User: The target is a toxin of the RelE/StbE addiction module family, and the binder is an antibody Fv.

Target sequence: MKYSLMYSEKAQKQLNKLDNSMKSKILKYIDQNLFDTDNPKKFGKPLRYNLKGFWRYRVENYRIIVKIEESELVILIVQIDKRDKIYI

Starting design: VH: QVQLVQSGAEVKKPGASVKVSCKASGYTSTYYSFNWMRQAPGQGLEWMGWIRRYSGKTTYADKFQGRVTFTLDTSISTAYMELSRLRSDDTAVYYCARMQAPGFYPPDAFDIWGQGTLVTVSS VL: DVVMTQSPLSLPVTLGQPASISCRSSQSLLRVIAPIQLHWYLQKPGQSPQLLIYLVSKRASGVPDRFSGSGSGTDFTLKISRVEAEDVGVYYCMQNRYRPYTFGQGTKLEIK

Computed backbone of the complex, before any changes:
């Protein structure tokens, strides 16, 4: 079962603020590993046990935080930022 | 300006194959899909599937699975749709359209369409 | 497959008058955490389709503000506050929540 992939407005804004080199690396990672995947948790880690459904992925010193909704087969990218600035 | 320019009209006999090209030109990222639709004369639009520009991943609508193949030539930013074992009811205008990856605007919709390619299948 | 049903299929309108097109899906398009994936396209005579409204209510670049979209669940509406001659064509709704992606049958808007 394939997951659809969408961005929150916050994550879209964060992506668009990145310099072109880092933006390209993050977009490549998302395209290869998250877009139209049937295994969204591969290579991800759950964020915290109290944040059910939130997963993180690493690209260098950046983190991609998603909400996975299995019942609707949706991955929502909610945040893209340096690891020290991730707050949910 | 992003444009999608398709190859010219084709006339085919039943049982043949057709290959339609769709070239993306202008400034763009590589993070989008080429989607293929067709429109039979006087009819509505039917989605056939997509190919991802960067990864080459494909999805085919079940109706076309086994008859349609999408390919890329990334060096010239061109996608191809090949439909085999043509029947008279494959006569249609075939469109390619772009759907951008999440993180681009507009997301999730076909924001740029090619001009269409008429494929006529007649005996 | 999700069936998208438009009404009316033929919509003759006097210039300057409002127009309204209904689109209904056979399954709810409502999402828990994500936007509703329902879009509108206009195919002008002799042209390829063009994006008009995306994600229910957002106008594509260059689309006049006389076009608006609304709806949720299974029921969606495209409105034109004052129809102009350039609005002639066939309007399609499309969903891409579920595969295959499906279009409505089209609504042909004509000036009467």

Where on the toxin does the antibody sit?

Expert: It covers strands bearing M6, Y7, F35, D36 and V74, helical positions including Q12, L27, K28 and D31, and an acidic patch around E72. Target residues have no prefix, while H: and L: mark the binder's heavy and light chains, each numbered sequentially rather than by an antibody scheme. Every structure and verdict on binding here is computed, not measured.

User: What happens with H:K57→H, L:L30→R and L:V32→N?

Expert: H:K57 hydrogen-bonds to the F35 backbone, L:L30 grazes E72, and L:V32 rests against E72 and bonds to it through its backbone. The prediction is essentially unchanged, so the start remains the running best. H:H57 loses its hold, while both light-chain replacements keep their contacts, probably because a backbone bond needs no particular side chain.

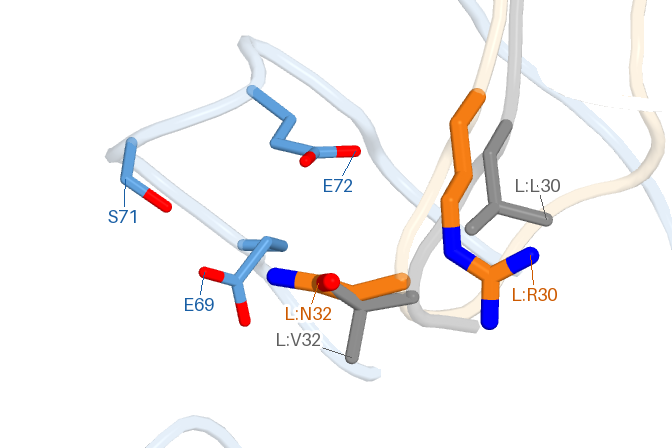
L:V32→N and L:L30→R near E69, S71 and E72, with old side chains gray, new ones orange and target residues blue. Throughout, dashed lines are the polar contacts of just the one model drawn; the text counts only contacts that most of the models share.

User: And H:P102→I with H:D108→N?

Expert: In CDR-H3, H:P102 lies against L5, M6 and Y7, and H:D108 brushes L5 and M6. This mutant comes out level in the prediction and is set aside. H:I102 contacts L5, Y7 and I30 and makes a backbone hydrogen bond to Y7, while H:N108 bonds to the L5 backbone. These added bonds bring no evident advantage.

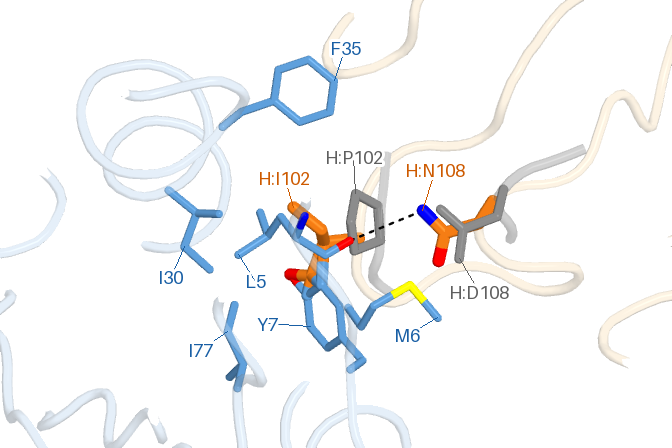
H:P102→I and H:D108→N beside target L5, M6, Y7 and I30.

User: What about H:R52→Y and L:R31→K?

Expert: H:R52 forms a salt bridge with D31 and leans on F35; L:R31 hydrogen-bonds to S4 and touches V74. The result is a predicted loss. The mutant cannot be placed reliably, but tyrosine cannot supply the positive charge facing D31, which may be the cost.

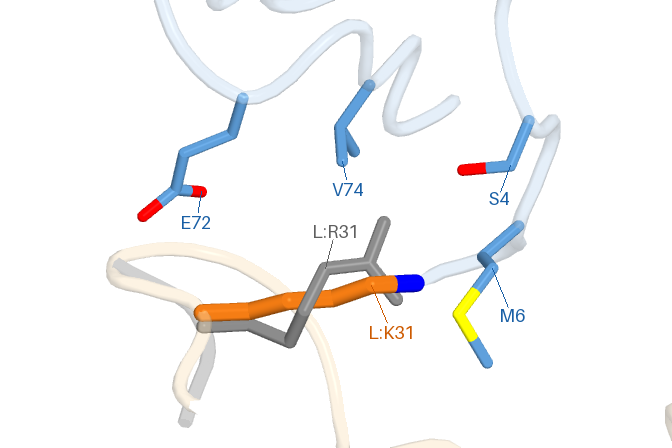
L:R31→K among target S4, M6, E72 and V74.

User: How do H:Y54→W and H:G103→N fare?

Expert: H:Y54 rests on K28 and D31, and H:G103 skims Y7, Q12, L15 and N16. The pair comes out behind in the prediction. No dependable pose emerges, though both substitutions add bulk, so crowding is plausible.

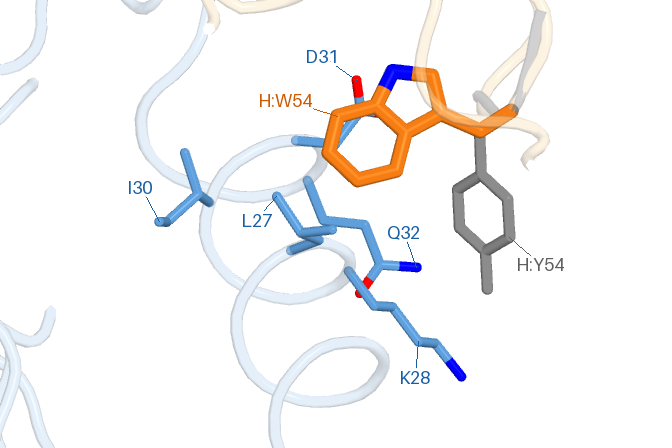
H:Y54→W laid onto the earlier pose, near target L27, K28 and D31.

User: What comes of H:Y31→F with H:P102→I?

Expert: H:Y31, in CDR-H1, lies against L27, K28 and D31, and H:P102 against L5, M6 and Y7. This is a predicted gain, and the mutant becomes the running best. H:F31 has no lasting contact, H:I102 only grazes Q12, and L:V32 loses its backbone bond to E72, so these contacts do not explain the result. Other loop residues now meet different partners, suggesting that the interface has resettled. Neither substitution can be credited alone.

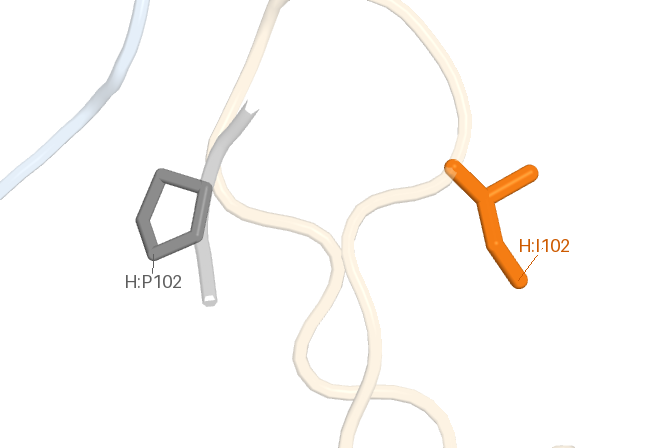
H:P102→I, with the old binder laid onto the new pose and no target residue close enough to draw.

User: From there, what do H:K57→L, H:F104→Y and H:Y105→D do?

Expert: H:K57 now bonds to the D31 backbone, H:F104 touches E9, and H:Y105 covers M6. The mutant comes out far behind in the prediction. H:L57 and H:D105 disengage, H:Y104 moves to K23, and H:G103 loses a backbone bond to Q12, although L:K58 gains a salt bridge with E9. Trading an aromatic ring for a charge beside hydrophobic M6 is a likely contributor.

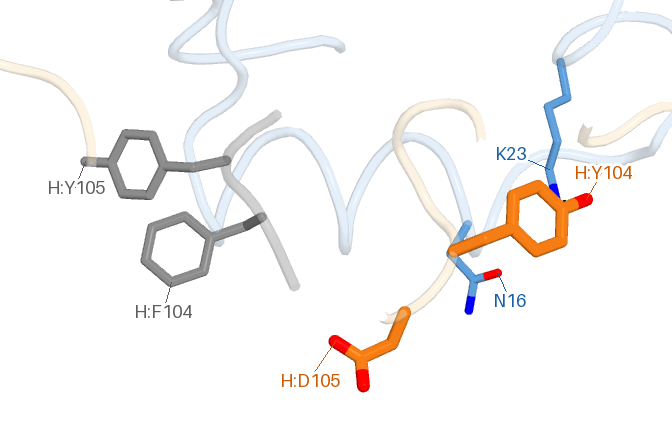
H:F104→Y and H:Y105→D near target N16 and K23, with the old binder laid onto the new pose.

User: And H:Y54→W with H:P106→M?

Expert: H:Y54 lies along S24, L27 and K28, and H:P106 sits against M6. A large predicted loss follows. The pose shifts, H:W54 hydrogen-bonds to D31, and H:M106 finds no stable partner. The bigger side chains may not fit the earlier arrangement.

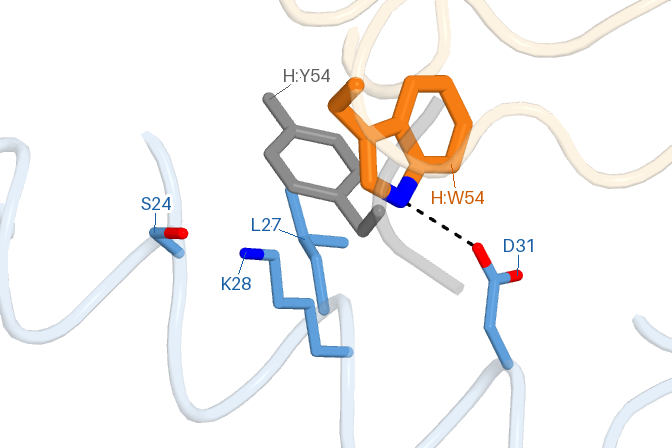
H:Y54→W beside target S24, L27, K28 and D31.

User: What about H:S55→D and L:A34→D?

Expert: H:S55 hydrogen-bonds to D31, and L:A34 touches M6. In the prediction this mutant falls far behind. Its placement is uncertain, but one carboxylate would presumably repel D31 while the other would face a nonpolar patch.

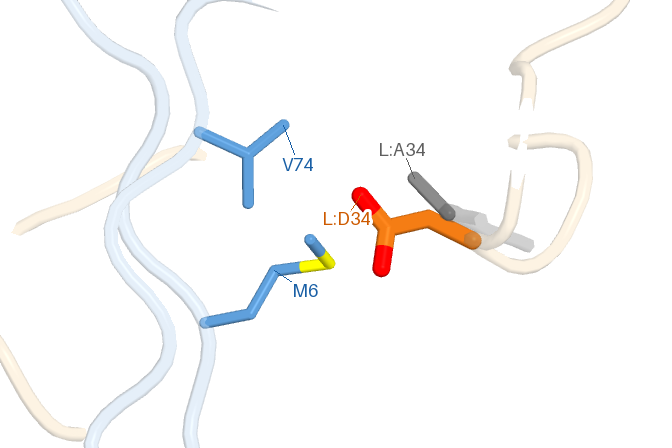
L:A34→D laid onto the earlier pose, near target M6 and V74.

User: How about H:S55→G, H:K57→D and L:A34→G?

Expert: H:S55 and H:K57 both bond to D31, and L:A34 contacts M6. The predicted loss is large. With no trustworthy pose, the reasons are guesses: the glycines remove a hydroxyl and a packing methyl and may loosen their loops, while aspartate brings negative charge toward D31.

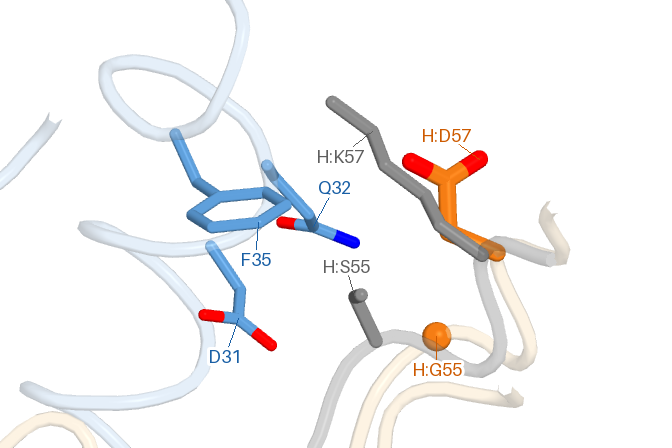
H:K57→D and H:S55→G laid onto the earlier pose, near target D31, Q32 and F35.

User: What happens with H:R52→Y, H:Y54→E and H:G103→E?

Expert: H:R52 pairs with D31, H:Y54 lines the helix at S24, L27 and K28, and the H:G103 backbone bonds to Q12. Together the substitutions bring a large predicted loss. No pose is reliable. Removing arginine while adding glutamate nearby probably makes CDR-H2 a poor match for D31.

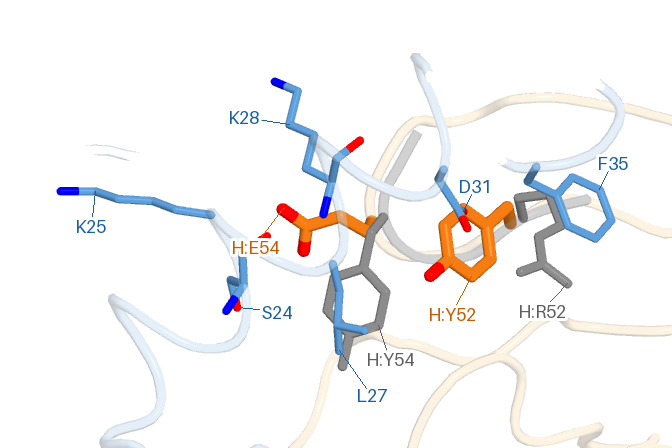
H:R52→Y and H:Y54→E laid onto the earlier pose, near target L27, K28, D31 and F35.

User: And H:R52→Y with H:S55→N?

Expert: Both old residues engage D31, through a salt bridge and a hydrogen bond respectively. This mutant comes out far behind in the prediction. Its position is unresolved too. Each mutant carrying H:R52→Y has lost ground, which points to the salt bridge, although that substitution never appears alone.

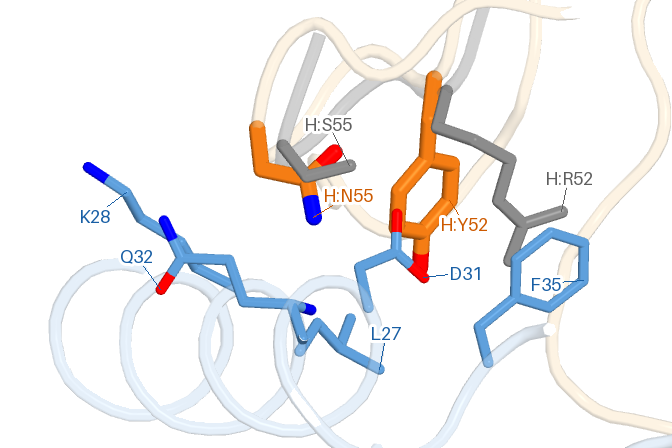
H:R52→Y and H:S55→N laid onto the earlier pose, near target D31, Q32 and F35.

User: What do H:S55→R and H:F104→T do?

Expert: H:S55 bonds to D31, and H:F104 rests on E9. The prediction hardly moves, and the running best stays. H:R55 forms a salt bridge with D31, bonds to its backbone and touches Q32. Meanwhile H:T104 only brushes Q12, H:G103 loses its bond there, and H:K57 approaches the similarly charged K2. Benefits and costs may cancel.

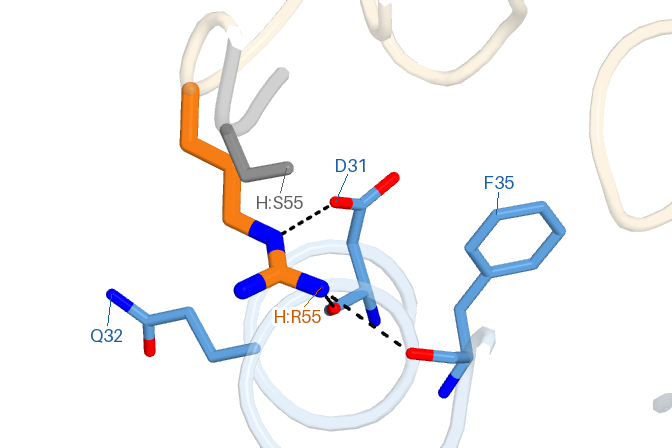
H:S55→R near target D31, Q32 and F35, with the old binder laid onto the new pose.

User: How do H:T30→V and H:Y32→F fare?

Expert: In CDR-H1, H:T30 hydrogen-bonds to N16 and H:Y32 lies against Y7. It is a predicted tie, so neither is carried forward. Both replacements lack a hydroxyl and keep no stable contact, and the bonds from H:S55 to D31 and H:G103 to Q12 disappear. Perhaps in compensation, H:F31 meets D31 and L:V32 regains its backbone bond to E72.

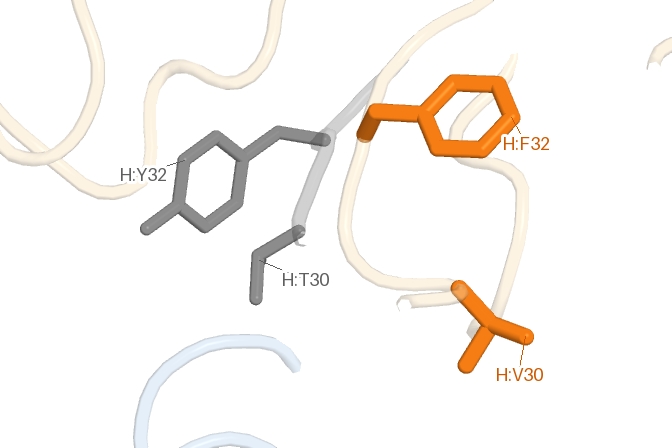
H:Y32→F and H:T30→V, with the old binder laid onto the new pose and no target residue close enough to draw.

User: What about L:I33→L and L:R99→G?

Expert: L:I33 nestles against E69, E72 and V74, while L:R99, in CDR-L3, forms a salt bridge with D36. The prediction puts this mutant far behind. L:L33 keeps only E69, and L:G99 holds nothing. The missing charge pair and the reduced packing could both contribute.

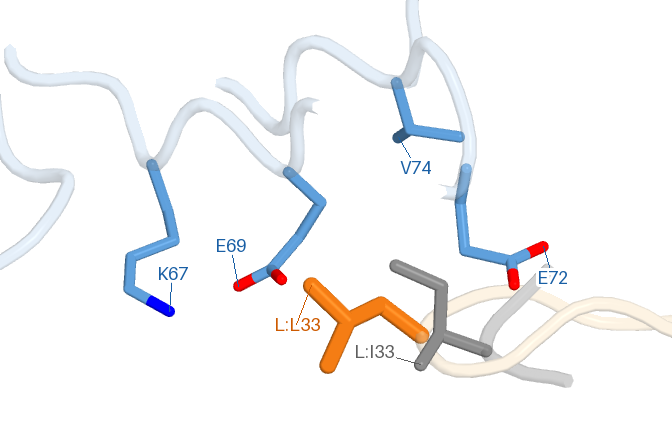
L:I33→L among target K67, E69, E72 and V74.

User: And L:R31→Y with L:P35→W?

Expert: L:R31 hydrogen-bonds to S4 and the E72 backbone, and L:P35 touches M6. The outcome is a predicted loss. L:Y31 still bonds to S4 and L:W35 still meets M6, but the pose shifts, and CDR-L1 gives up contacts with E72 and E69 while gaining others on V74 and M6. The bulky rings may displace the loop.

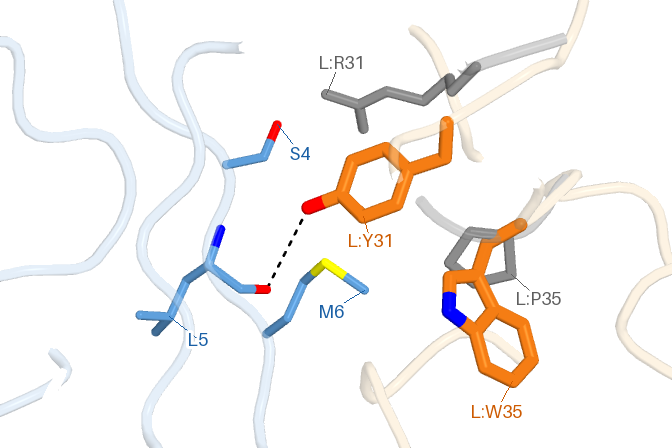
L:R31→Y and L:P35→W near target S4, L5 and M6, with the old binder laid onto the new pose.

User: What happens with H:F104→Y, H:P106→V and L:A34→I?

Expert: H:F104 rests on E9, while H:P106 and L:A34 both touch M6. The mutant comes out ahead in the prediction and becomes the running best. H:Y104 and H:V106 keep those partners, and L:I34 reaches V74 as well as M6. Branched hydrophobic side chains plausibly fill this patch more fully, though no substitution is isolated. H:F104→Y also appeared in a large predicted loss, so it guarantees nothing by itself.

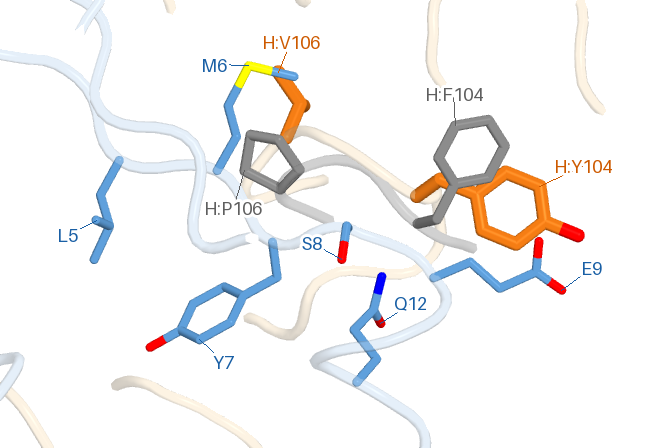
H:F104→Y and H:P106→V beside target M6, Y7, E9 and Q12.

User: From there, how about H:K57→L, H:Q100→D and H:Y105→E?

Expert: H:K57 bonds to the D31 backbone, H:Q100 has no regular partner, and H:Y105 covers M6 and L76. This gives a large predicted loss. H:L57 and H:D100 hold nothing, H:E105 merely grazes Q12, and contacts with N16 and Y7 lapse elsewhere. An acid replacing H:Y105 again looks unsuitable, but H:K57→L accompanies it both times and may share the blame.

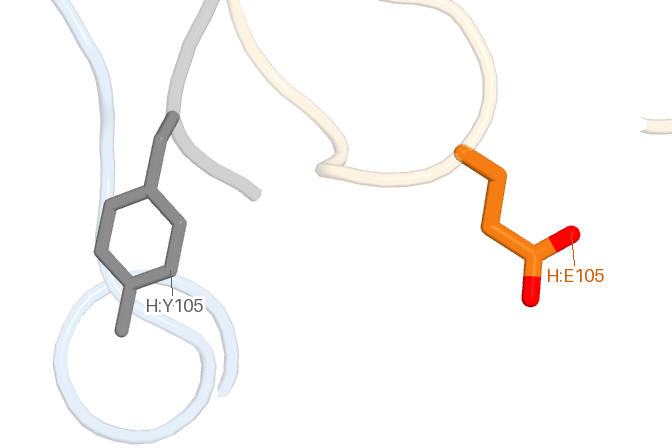
H:Y105→E, with the old binder laid onto the new pose and no target residue close enough to draw.

User: What do H:F34→I, H:G103→S and L:V32→S do?

Expert: H:F34 makes no lasting target contact, the H:G103 backbone bonds to Q12, and L:V32 leans on E72. The mutant finishes about even in the prediction and is not kept. H:S103 loses the Q12 bond and L:R31 its bond to E72, but L:S32 hydrogen-bonds to E72 and the H:Y104 backbone pairs with that of Y7. The exchange appears roughly balanced.

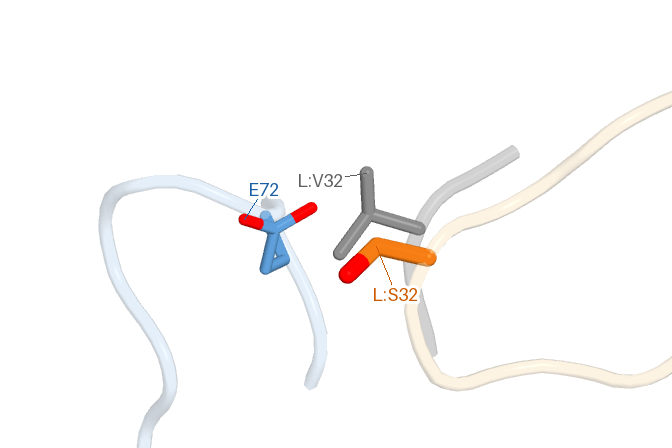
L:V32→S beside target E72.

User: Which design is best overall?

Expert: The one carrying H:Y31→F, H:P102→I, H:F104→Y, H:P106→V and L:A34→I. It comes out far ahead of the start in the prediction, with moderate confidence in its modelled interface.

Final design: VH: QVQLVQSGAEVKKPGASVKVSCKASGYTSTFYSFNWMRQAPGQGLEWMGWIRRYSGKTTYADKFQGRVTFTLDTSISTAYMELSRLRSDDTAVYYCARMQAIGYYVPDAFDIWGQGTLVTVSS VL: DVVMTQSPLSLPVTLGQPASISCRSSQSLLRVIIPIQLHWYLQKPGQSPQLLIYLVSKRASGVPDRFSGSGSGTDFTLKISRVEAEDVGVYYCMQNRYRPYTFGQGTKLEIK

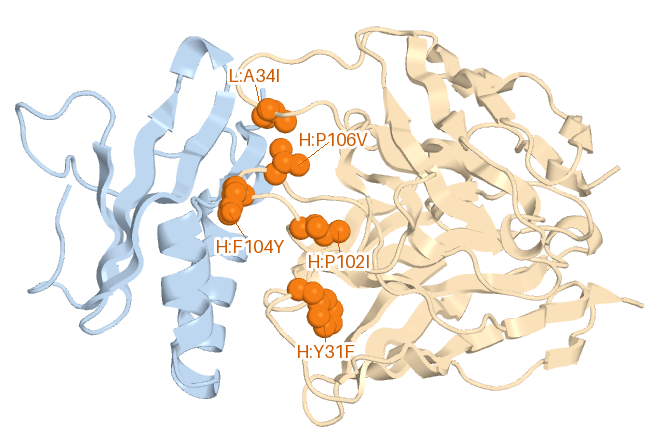
The whole final complex, with the target pale blue, the binder pale orange and side chains that differ from the start as orange spheres.

User: So what does this target want from a binder?

Expert: The predictions favor hydrophobic cover over M6, V74 and L76, supplied by aromatic H:Y105 and branched H:V106 and L:I34. Around D31 they favor positive charge and hydrogen-bond donors: H:R52 for the salt bridge, supported by H:S55 and H:K57, with H:Y54 along the neighboring helix. In the light chain, they favor keeping L:R99 opposite D36, L:R31 at S4, and L:I33 against E69 and E72. H:F31 and H:I102 are favored as a pair, for reasons their contacts leave unclear.

Some positions look tolerant, including H:T30, H:Y32, H:Y104 and L:V32, and arginine can stand in for H:S55. The predictions disfavor acids facing D31 or the M6 patch, removal of the salt-bridging arginines, and tryptophan in place of H:Y54 or L:P35. Every mutant combines substitutions, so these preferences for individual positions remain inferences.